The target is the thiamine biosynthesis protein ThiS from Desulfotignum.

Target sequence: MEIELRLYGGLNRYAPDGQTCSACLVAPSATISDAVTRLGIPGTVHITVLRNGRREDMSTRLEPGDTLTLLPDIDGG

Starting antibody Fv, numbered sequentially along each chain: VH: EVQLVQSGAEVKKPGSSVKVSCKASGYTFTYSLINWVRQAPGQGLEWMGEIDLLSDDTFYAQKFQGRVTITADKSTSTAYMELSSLRSEDTAVYYCARELFDVIKLGMFDYWGQGTTVTVSS VL: DIQMTQSPSSLSASVGDRVTITCRISENVYSMLAWYQQKPGKAPKLLIYAADSLEDGVPSRFSGSGSGTDFTLTISSLQPEDFATYYCQHGKKPPLTFGQGTKLEIK

The two are predicted to dock like this:
Amino acid sequence: MEIELRLYGGLNRYAPDGQTCSACLVAPSATISDAVTRLGIPGTVHITVLRNGRREDMSTRLEPGDTLTLLPDIDGG
Amino acid sequence: EVQLVQSGAEVKKPGSSVKVSCKASGYTFTYSLINWVRQAPGQGLEWMGEIDLLSDDTFYAQKFQGRVTITADKSTSTAYMELSSLRSEDTAVYYCARELFDVIKLGMFDYWGQGTTVTVSS
Amino acid sequence: DIQMTQSPSSLSASVGDRVTITCRISENVYSMLAWYQQKPGKAPKLLIYAADSLEDGVPSRFSGSGSGTDFTLTISSLQPEDFATYYCQHGKKPPLTFGQGTKLEIK
Repeated sequence: MEIELRLYGGLNRYAPDGQTCSACLVAPSATISDAVTRLGIPGTVHITVLRNGRREDMSTRLEPGDTLTLLPDIDGG
Repeated sequence: EVQLVQSGAEVKKPGSSVKVSCKASGYTFTYSLINWVRQAPGQGLEWMGEIDLLSDDTFYAQKFQGRVTITADKSTSTAYMELSSLRSEDTAVYYCARELFDVIKLGMFDYWGQGTTVTVSS
Repeated sequence: DIQMTQSPSSLSASVGDRVTITCRISENVYSMLAWYQQKPGKAPKLLIYAADSLEDGVPSRFSGSGSGTDFTLTISSLQPEDFATYYCQHGKKPPLTFGQGTKLEIK
């Protein structure tokens, strides 16, 4: 199934073509965690993940046409 | 308080370029995006493009691709929009607008500059 | 590009009236929708974010509802200062497009 990735704050450097927006093919039963893990973001890089504009558990199953948005964690103090 | 203060009105000839500035204050400039939106007389709002101030990545509306350049100077917390090859239909008010890296408000513009009138006439 | 269509394009109403403006969108934007108010000669002002959340300092007579492709801005009791043009805008992905606007005139 196809989902859309949106990458902010320079996180697009982990995408294959460096794109801030791209289509991504995932398995029909893929979770948020499965899709994010495929980017290979280092464990030292802290991120916030949104599904369709909302924070959801990383174990949440994706649906066709979902948008995953990745933001760098901004520590506001 | 958050403020976006834009440069003053400009009168330009067709074929020239304009560069509008947008100075931000009252927040952490680099933890945001600046978007540029224009409005021709009597018309609606038209999104032109954005800059991600953490990465300097830009995204431009297809209509302006090749004519618009959005930049920033992080040392002065100032964003710039340059539009080249001006025509009479580019006569408009140009706004800068803040977009935060915010779980709920991402993609939305909570503060706007006062607008810069650009008039293109022969 | 995501197309956004507002209805009506203009309307006239009296002080105290309940007014509803709708925004129909060419694809699912979930709750990633904002409403703006623009008075003549002024910059737009954010009213509603995330479809139904009221921006700080905005009077409680303004409310938003909807999700997906159909959204509504409601003014529960019109005031004279509500004369303005209203725009919806999606935040799903660039280009971050606007509706064509709804001009609200007070009788």

All structures and binding outcomes here come from computation, not from experiment.

Round 1 makes heavy L106G in CDR-H3, where the leucine packs against target Y8 and L71. The variant is predicted to be less able to bind. Glycine only grazes Y8, and light Y30 loses its hydrogen bond to target N52, although heavy E99 gains one to Y8. Removing the side chain probably leaves a hydrophobic patch uncovered. The starting design stays.

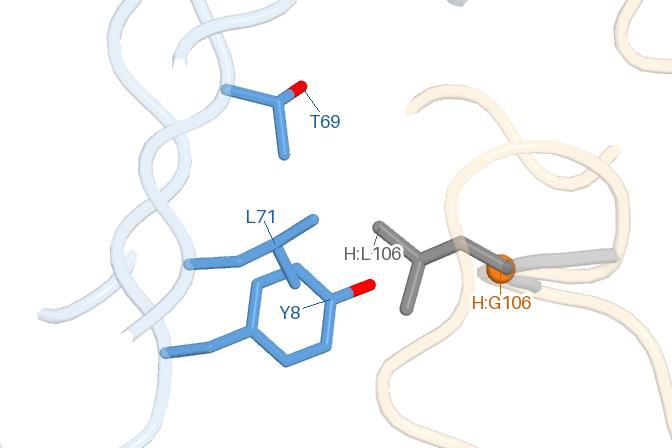
Heavy L106G by target Y8, T69 and L71, with the old side chain gray, the new one orange and target residues blue. Here and below, any dashes link polar atoms that lie close in one sampled model; the text goes by what most predictions agree on, which may be fewer bonds.

Round 2 tries heavy V103L + light P94G. The CDR-H3 valine rests on target L50 and R55, and the CDR-L3 proline on target R6. Predicted affinity is reduced, and the pair is dropped. Leucine trades R55 for T48, while glycine makes no lasting contact. Uncovering R6 and loosening the loop could explain the loss, but the two mutations cannot be separated.

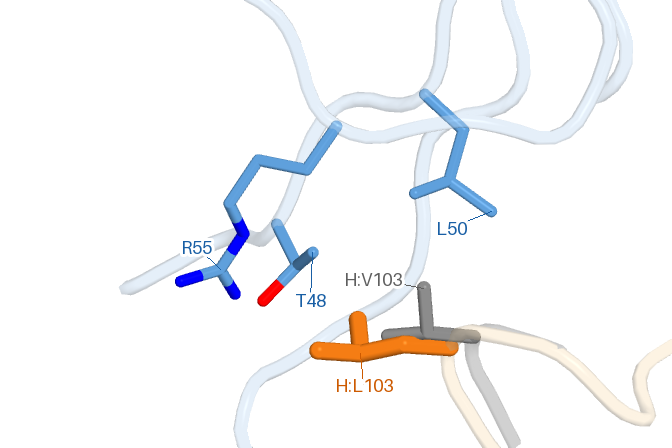
Heavy V103L with target T48, L50 and R55.

Round 3 combines heavy F101Y + light S31P. The CDR-H3 phenylalanine packs on target Y8 and I74, and the CDR-L1 serine brushes target R54. Afterward, the computed affinity is about the same, so neither is kept. Tyrosine also reaches target G9, L71 and P72 and hydrogen bonds to the G9 backbone, while proline stays peripheral. However, heavy L54 loses target P72 and light Y30 loses target N52, so gains and losses may cancel.

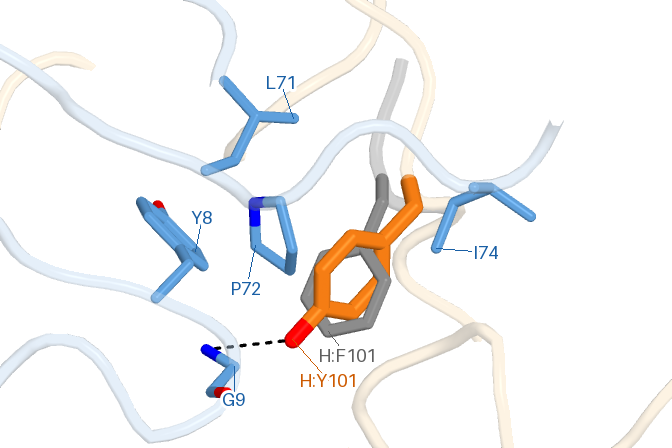
Heavy F101Y with target Y8, G9, L71, P72 and I74.

Round 4 tests heavy L33T + heavy D52E. L33 in CDR-H1 lies against target Y8, and D52 in CDR-H2 hydrogen bonds to the backbone of target G9. The modelled interface is worse than that of the best design so far, which stands. Glutamate keeps the backbone bond and touches Y8, but threonine has no steady contact, and heavy D57 loses its hydrogen bond to target N12. Either poorer hydrophobic cover or the longer acid could be responsible.

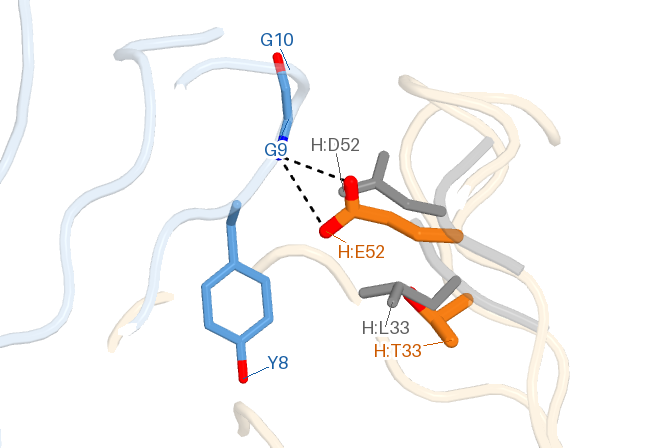
Heavy D52E and L33T with target Y8, G9 and G10.

Round 5 brings heavy S55H + heavy D57N + heavy L106Y. In CDR-H2, S55 skims target G9 and G10, while D57 bonds to target N12 and packs on T20. L106 covers target Y8 and L71. The combination is predicted to disfavor binding heavily and is discarded. No reliable pose emerges, so there are no new contacts to interpret. Crowding by the larger rings and loss of the charge are only guesses.

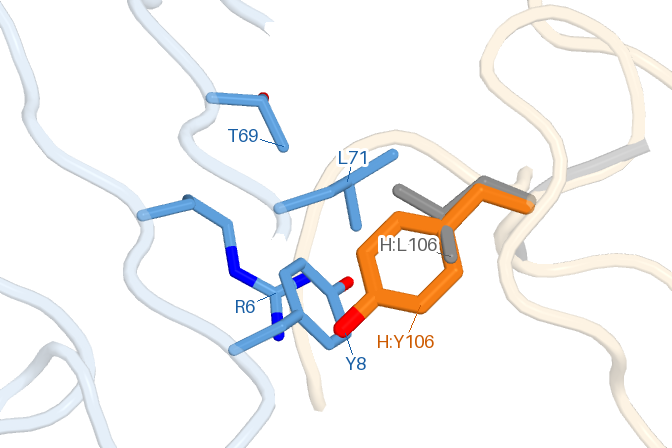
Heavy L106Y, laid onto the earlier design's pose, with target R6, Y8, T69 and L71.

Round 6 makes light P94I alone, replacing the proline that sits against target R6. Binding is expected to be weaker than in the best design so far, so proline stays. Isoleucine hardly reaches R6, and the hydrogen bonds from heavy D57 to target N12 and from light Y30 to target N52 disappear. Its branch near the backbone may fit this loop poorly.

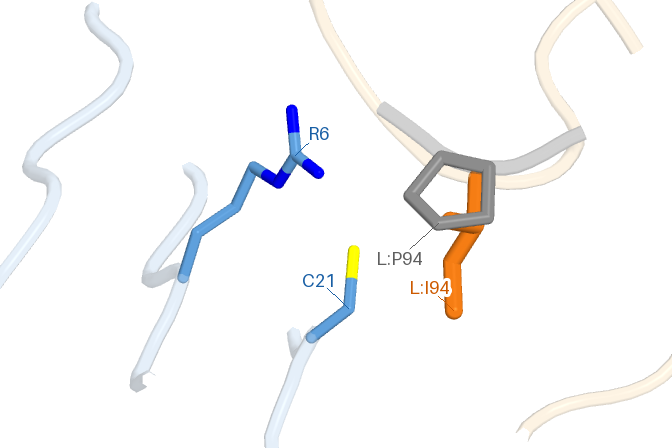
Light P94I with target R6 and C21.

Round 7 tries heavy L54M in CDR-H2, where leucine packs on target G9 and P72. The variant is predicted to be better able to bind and becomes the best design so far. Methionine touches the same residues, heavy F101 gains contact with G9, and light Y30 loses its bond to target N52. These contacts do little to explain the gain, though a flexible, unbranched side chain may settle more closely on this surface.

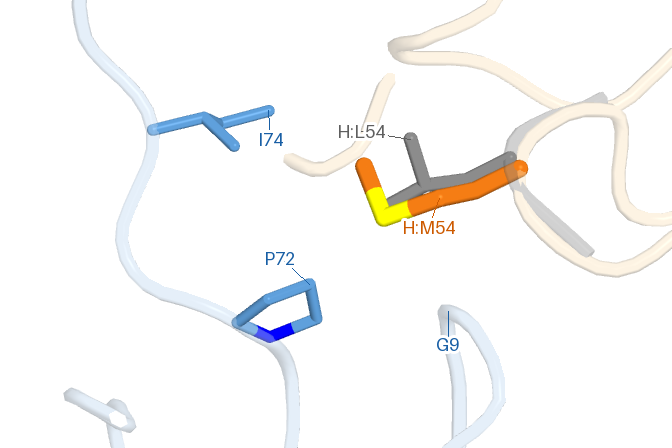
Heavy L54M with target G9, P72 and I74.

Round 8 pairs light G91S + light L96R in CDR-L3. The G91 backbone hydrogen bonds to target R6, which L96 only just touches. Predicted affinity improves, and both mutations are carried forward. Serine preserves the backbone bond, arginine puts a positive charge near the positive R6, and heavy V103 loses its packing on target L50. Like charges normally repel, so the contacts leave this result unexplained.

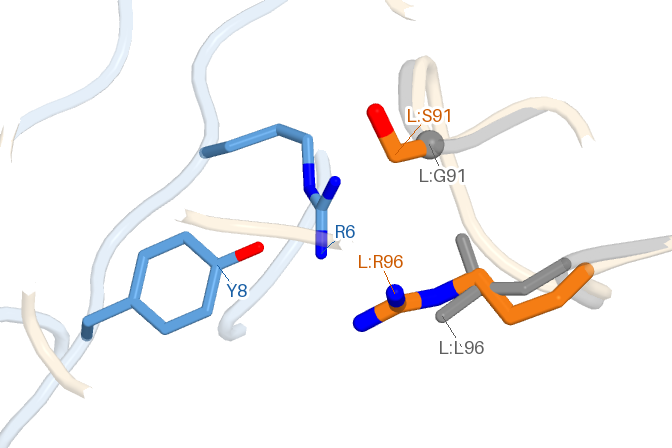
Light L96R and G91S with target R6 and Y8.

Round 9 tests heavy L33I + heavy M54P + heavy S55G. L33 packs on target Y8, M54 on target G9 and P72, and S55 lightly meets target G9 and G10. The computed affinity is much lower, and the set is rejected. Isoleucine still meets Y8, proline keeps G9 but loses P72, and glycine has no stable contact. These modest differences do not account for so large a drop.

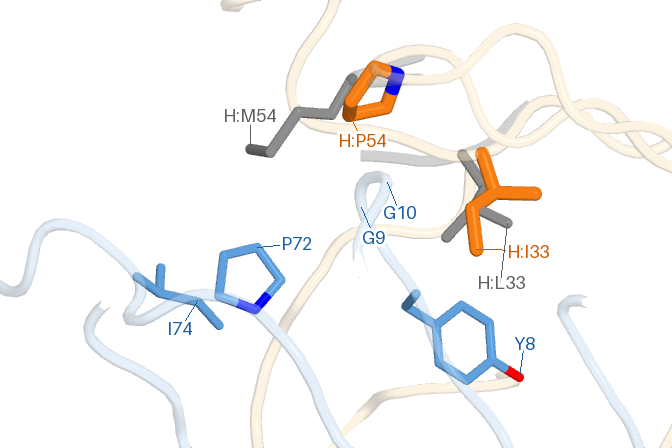
Heavy M54P and L33I with target Y8, G9, G10, P72 and I74.

Round 10 makes heavy M54P + heavy S55G + light P94I, again changing the residues by target G9, G10 and P72, along with the proline on target R6. The modelled interface is about equal to that of the best design so far, which is retained. Heavy P54 again misses P72, but light I94 packs on R6 and forms a backbone hydrogen bond to target E4. Heavy E50 gains a salt bridge to R6, while light K93 loses its own to E4. The contrast with round 9 suggests that heavy L33I is costly, that light P94I compensates in this setting, or both.

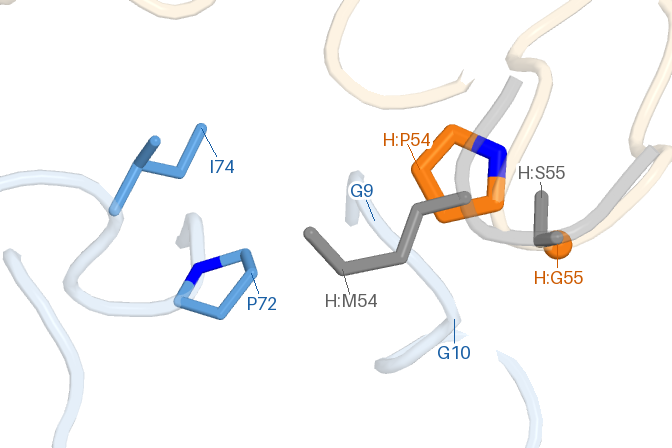
Heavy M54P and S55G with target G9, G10, P72 and I74.

Round 11 combines heavy M54P + light S31N. The methionine covers target G9 and P72, while the serine now has no consistent contact. The pair is predicted to disfavor binding and is not kept. Asparagine merely brushes target N52, G53 and R54. Proline once more gives up P72, a plausible cost even though heavy F101 picks up that contact.

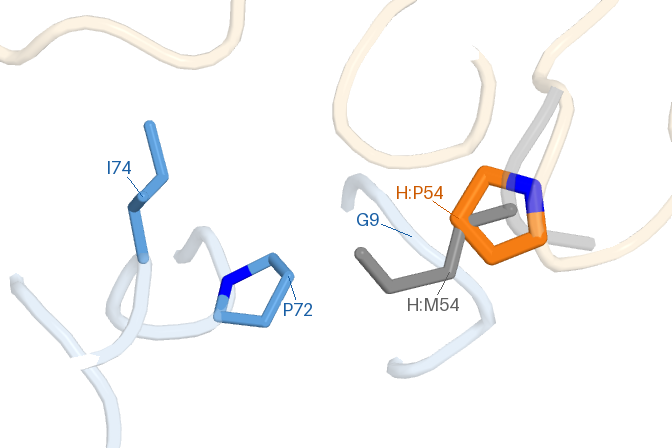
Heavy M54P with target G9, P72 and I74.

Round 12 brings heavy V103A + heavy L106V + light P94L. At this point V103 only grazes target T48, L50, G53 and R55, L106 packs on target Y8, and P94 on target R6. Binding is expected to be stronger, and this becomes the best design so far. Alanine remains in light contact, valine covers target Y8 and L71, and leucine spans target R6 and C21. Heavy E50 forms a salt bridge to R6, and heavy E99 and light R96 hydrogen bond to Y8, while light K92 and K93 lose their bonds to target R6 and E4. Smaller CDR-H3 side chains may let the binder seat differently, but the credit belongs to the set.

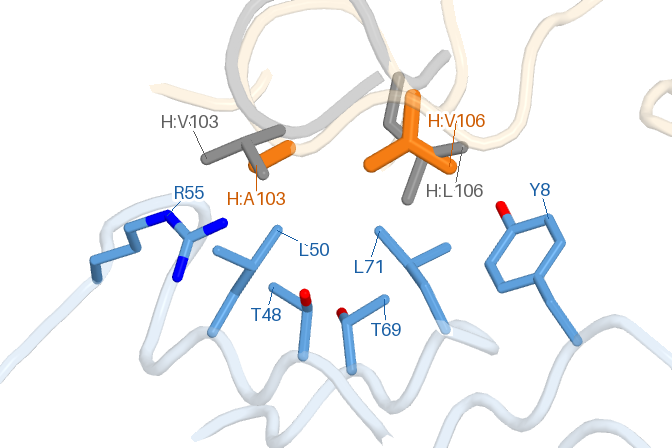
Heavy L106V and V103A with target Y8, T48, L50, R55, T69 and L71.

Round 13 tries heavy Y31N + heavy M54L + light R96L. Y31 in CDR-H1 packs on target I74, M54 on target G9 and P72, and R96 bonds to target Y8 while lying near R6. The variant is predicted to be less able to bind and is set aside. The new heavy residues keep their partners, but light L96 cannot hydrogen bond to Y8, and the salt bridge from heavy E50 to R6 vanishes. Arginine may be useful despite its charge, although undoing the round 7 mutation could also explain the loss.

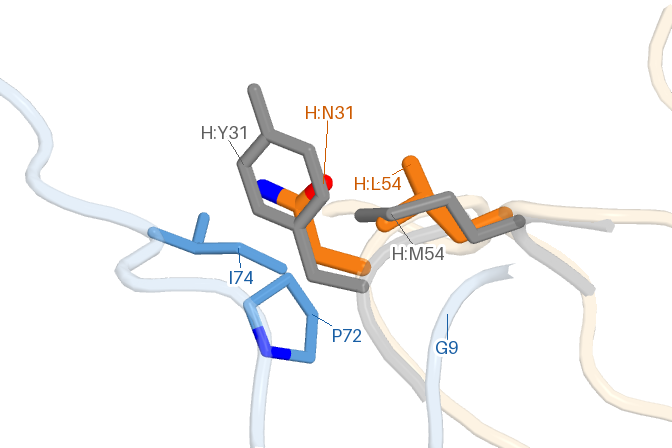
Heavy M54L and Y31N with target G9, P72 and I74.

Round 14 tests heavy S55G + heavy A103V + light L94I. S55 skims target G9 and G10, A103 sits loosely near target L50 and its neighbors, and L94 packs on target R6 and C21. Predicted affinity is reduced, so none is adopted. Glycine changes little and valine packs on L50, but isoleucine loses C21. Heavy D57 also leaves target T20, and light M32 leaves target T67, which suggests a wider shift in fit.

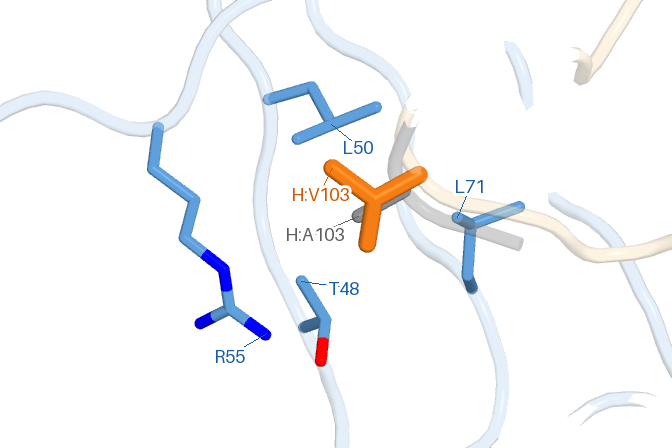
Heavy A103V with target T48, L50, R55 and L71.

Round 15 makes light L94I alone, changing the leucine on target R6 and C21. The computed affinity is lower, and leucine stays. Isoleucine keeps R6 but misses C21, and the same contacts with target T20 and T67 disappear. This mutation may therefore be enough to explain round 14. The two side chains are isomers, so shape is the likely cause: leucine branches farther from the backbone.

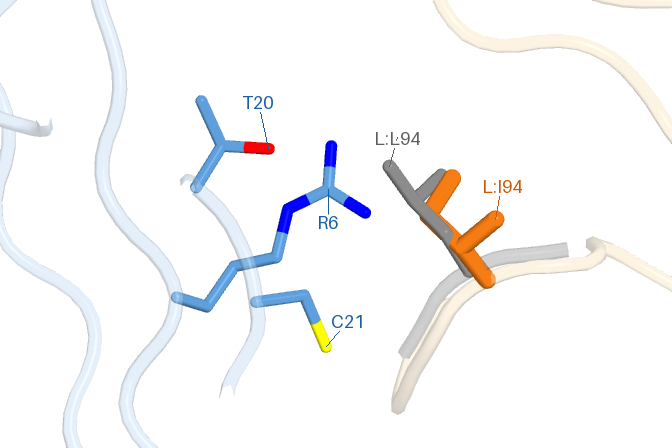
Light L94I with target R6, T20 and C21.

The best design overall comes from round 12 and carries heavy L54M + V103A + L106V and light G91S + P94L + L96R. It is predicted to bind far better than the start, with a confidently modelled interface.

Final sequence: VH: EVQLVQSGAEVKKPGSSVKVSCKASGYTFTYSLINWVRQAPGQGLEWMGEIDLMSDDTFYAQKFQGRVTITADKSTSTAYMELSSLRSEDTAVYYCARELFDAIKVGMFDYWGQGTTVTVSS VL: DIQMTQSPSSLSASVGDRVTITCRISENVYSMLAWYQQKPGKAPKLLIYAADSLEDGVPSRFSGSGSGTDFTLTISSLQPEDFATYYCQHSKKLPRTFGQGTKLEIK

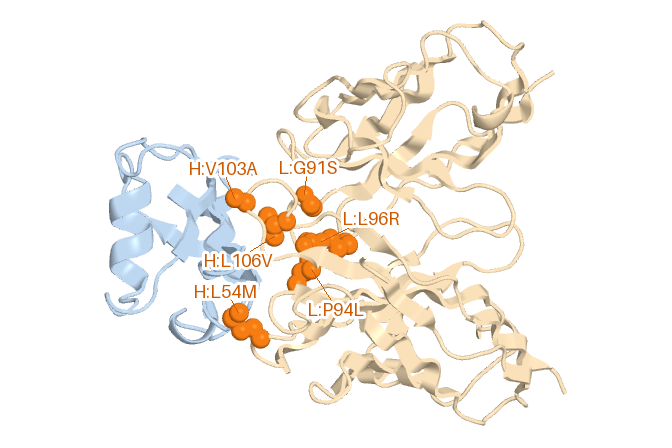
The final complex, with the target pale blue, the binder pale orange and side chains that differ from the start as orange spheres.

The predictions favor a binder that surrounds target Y8, with hydrophobic heavy L33, F101 and V106 packing on it and heavy E99 and light R96 supplying hydrogen bonds. Over target G9 and P72 they favor methionine at heavy 54, with aromatic heavy Y31 and F101 on target I74. Acidic heavy E50, D52 and D57 meet target R6, the G9 backbone and N12, respectively. Leucine at light 94 covers target R6 and C21, while light Y30 and M32 hold the edge around target N52.

The clearest choices to avoid, on these predictions, are glycine at heavy 106 and isoleucine at light 94, each unfavorable when tried alone. Proline at heavy 54, replacing heavy L33, and a large ring at heavy 106 are also suspect, but they appear only in combinations.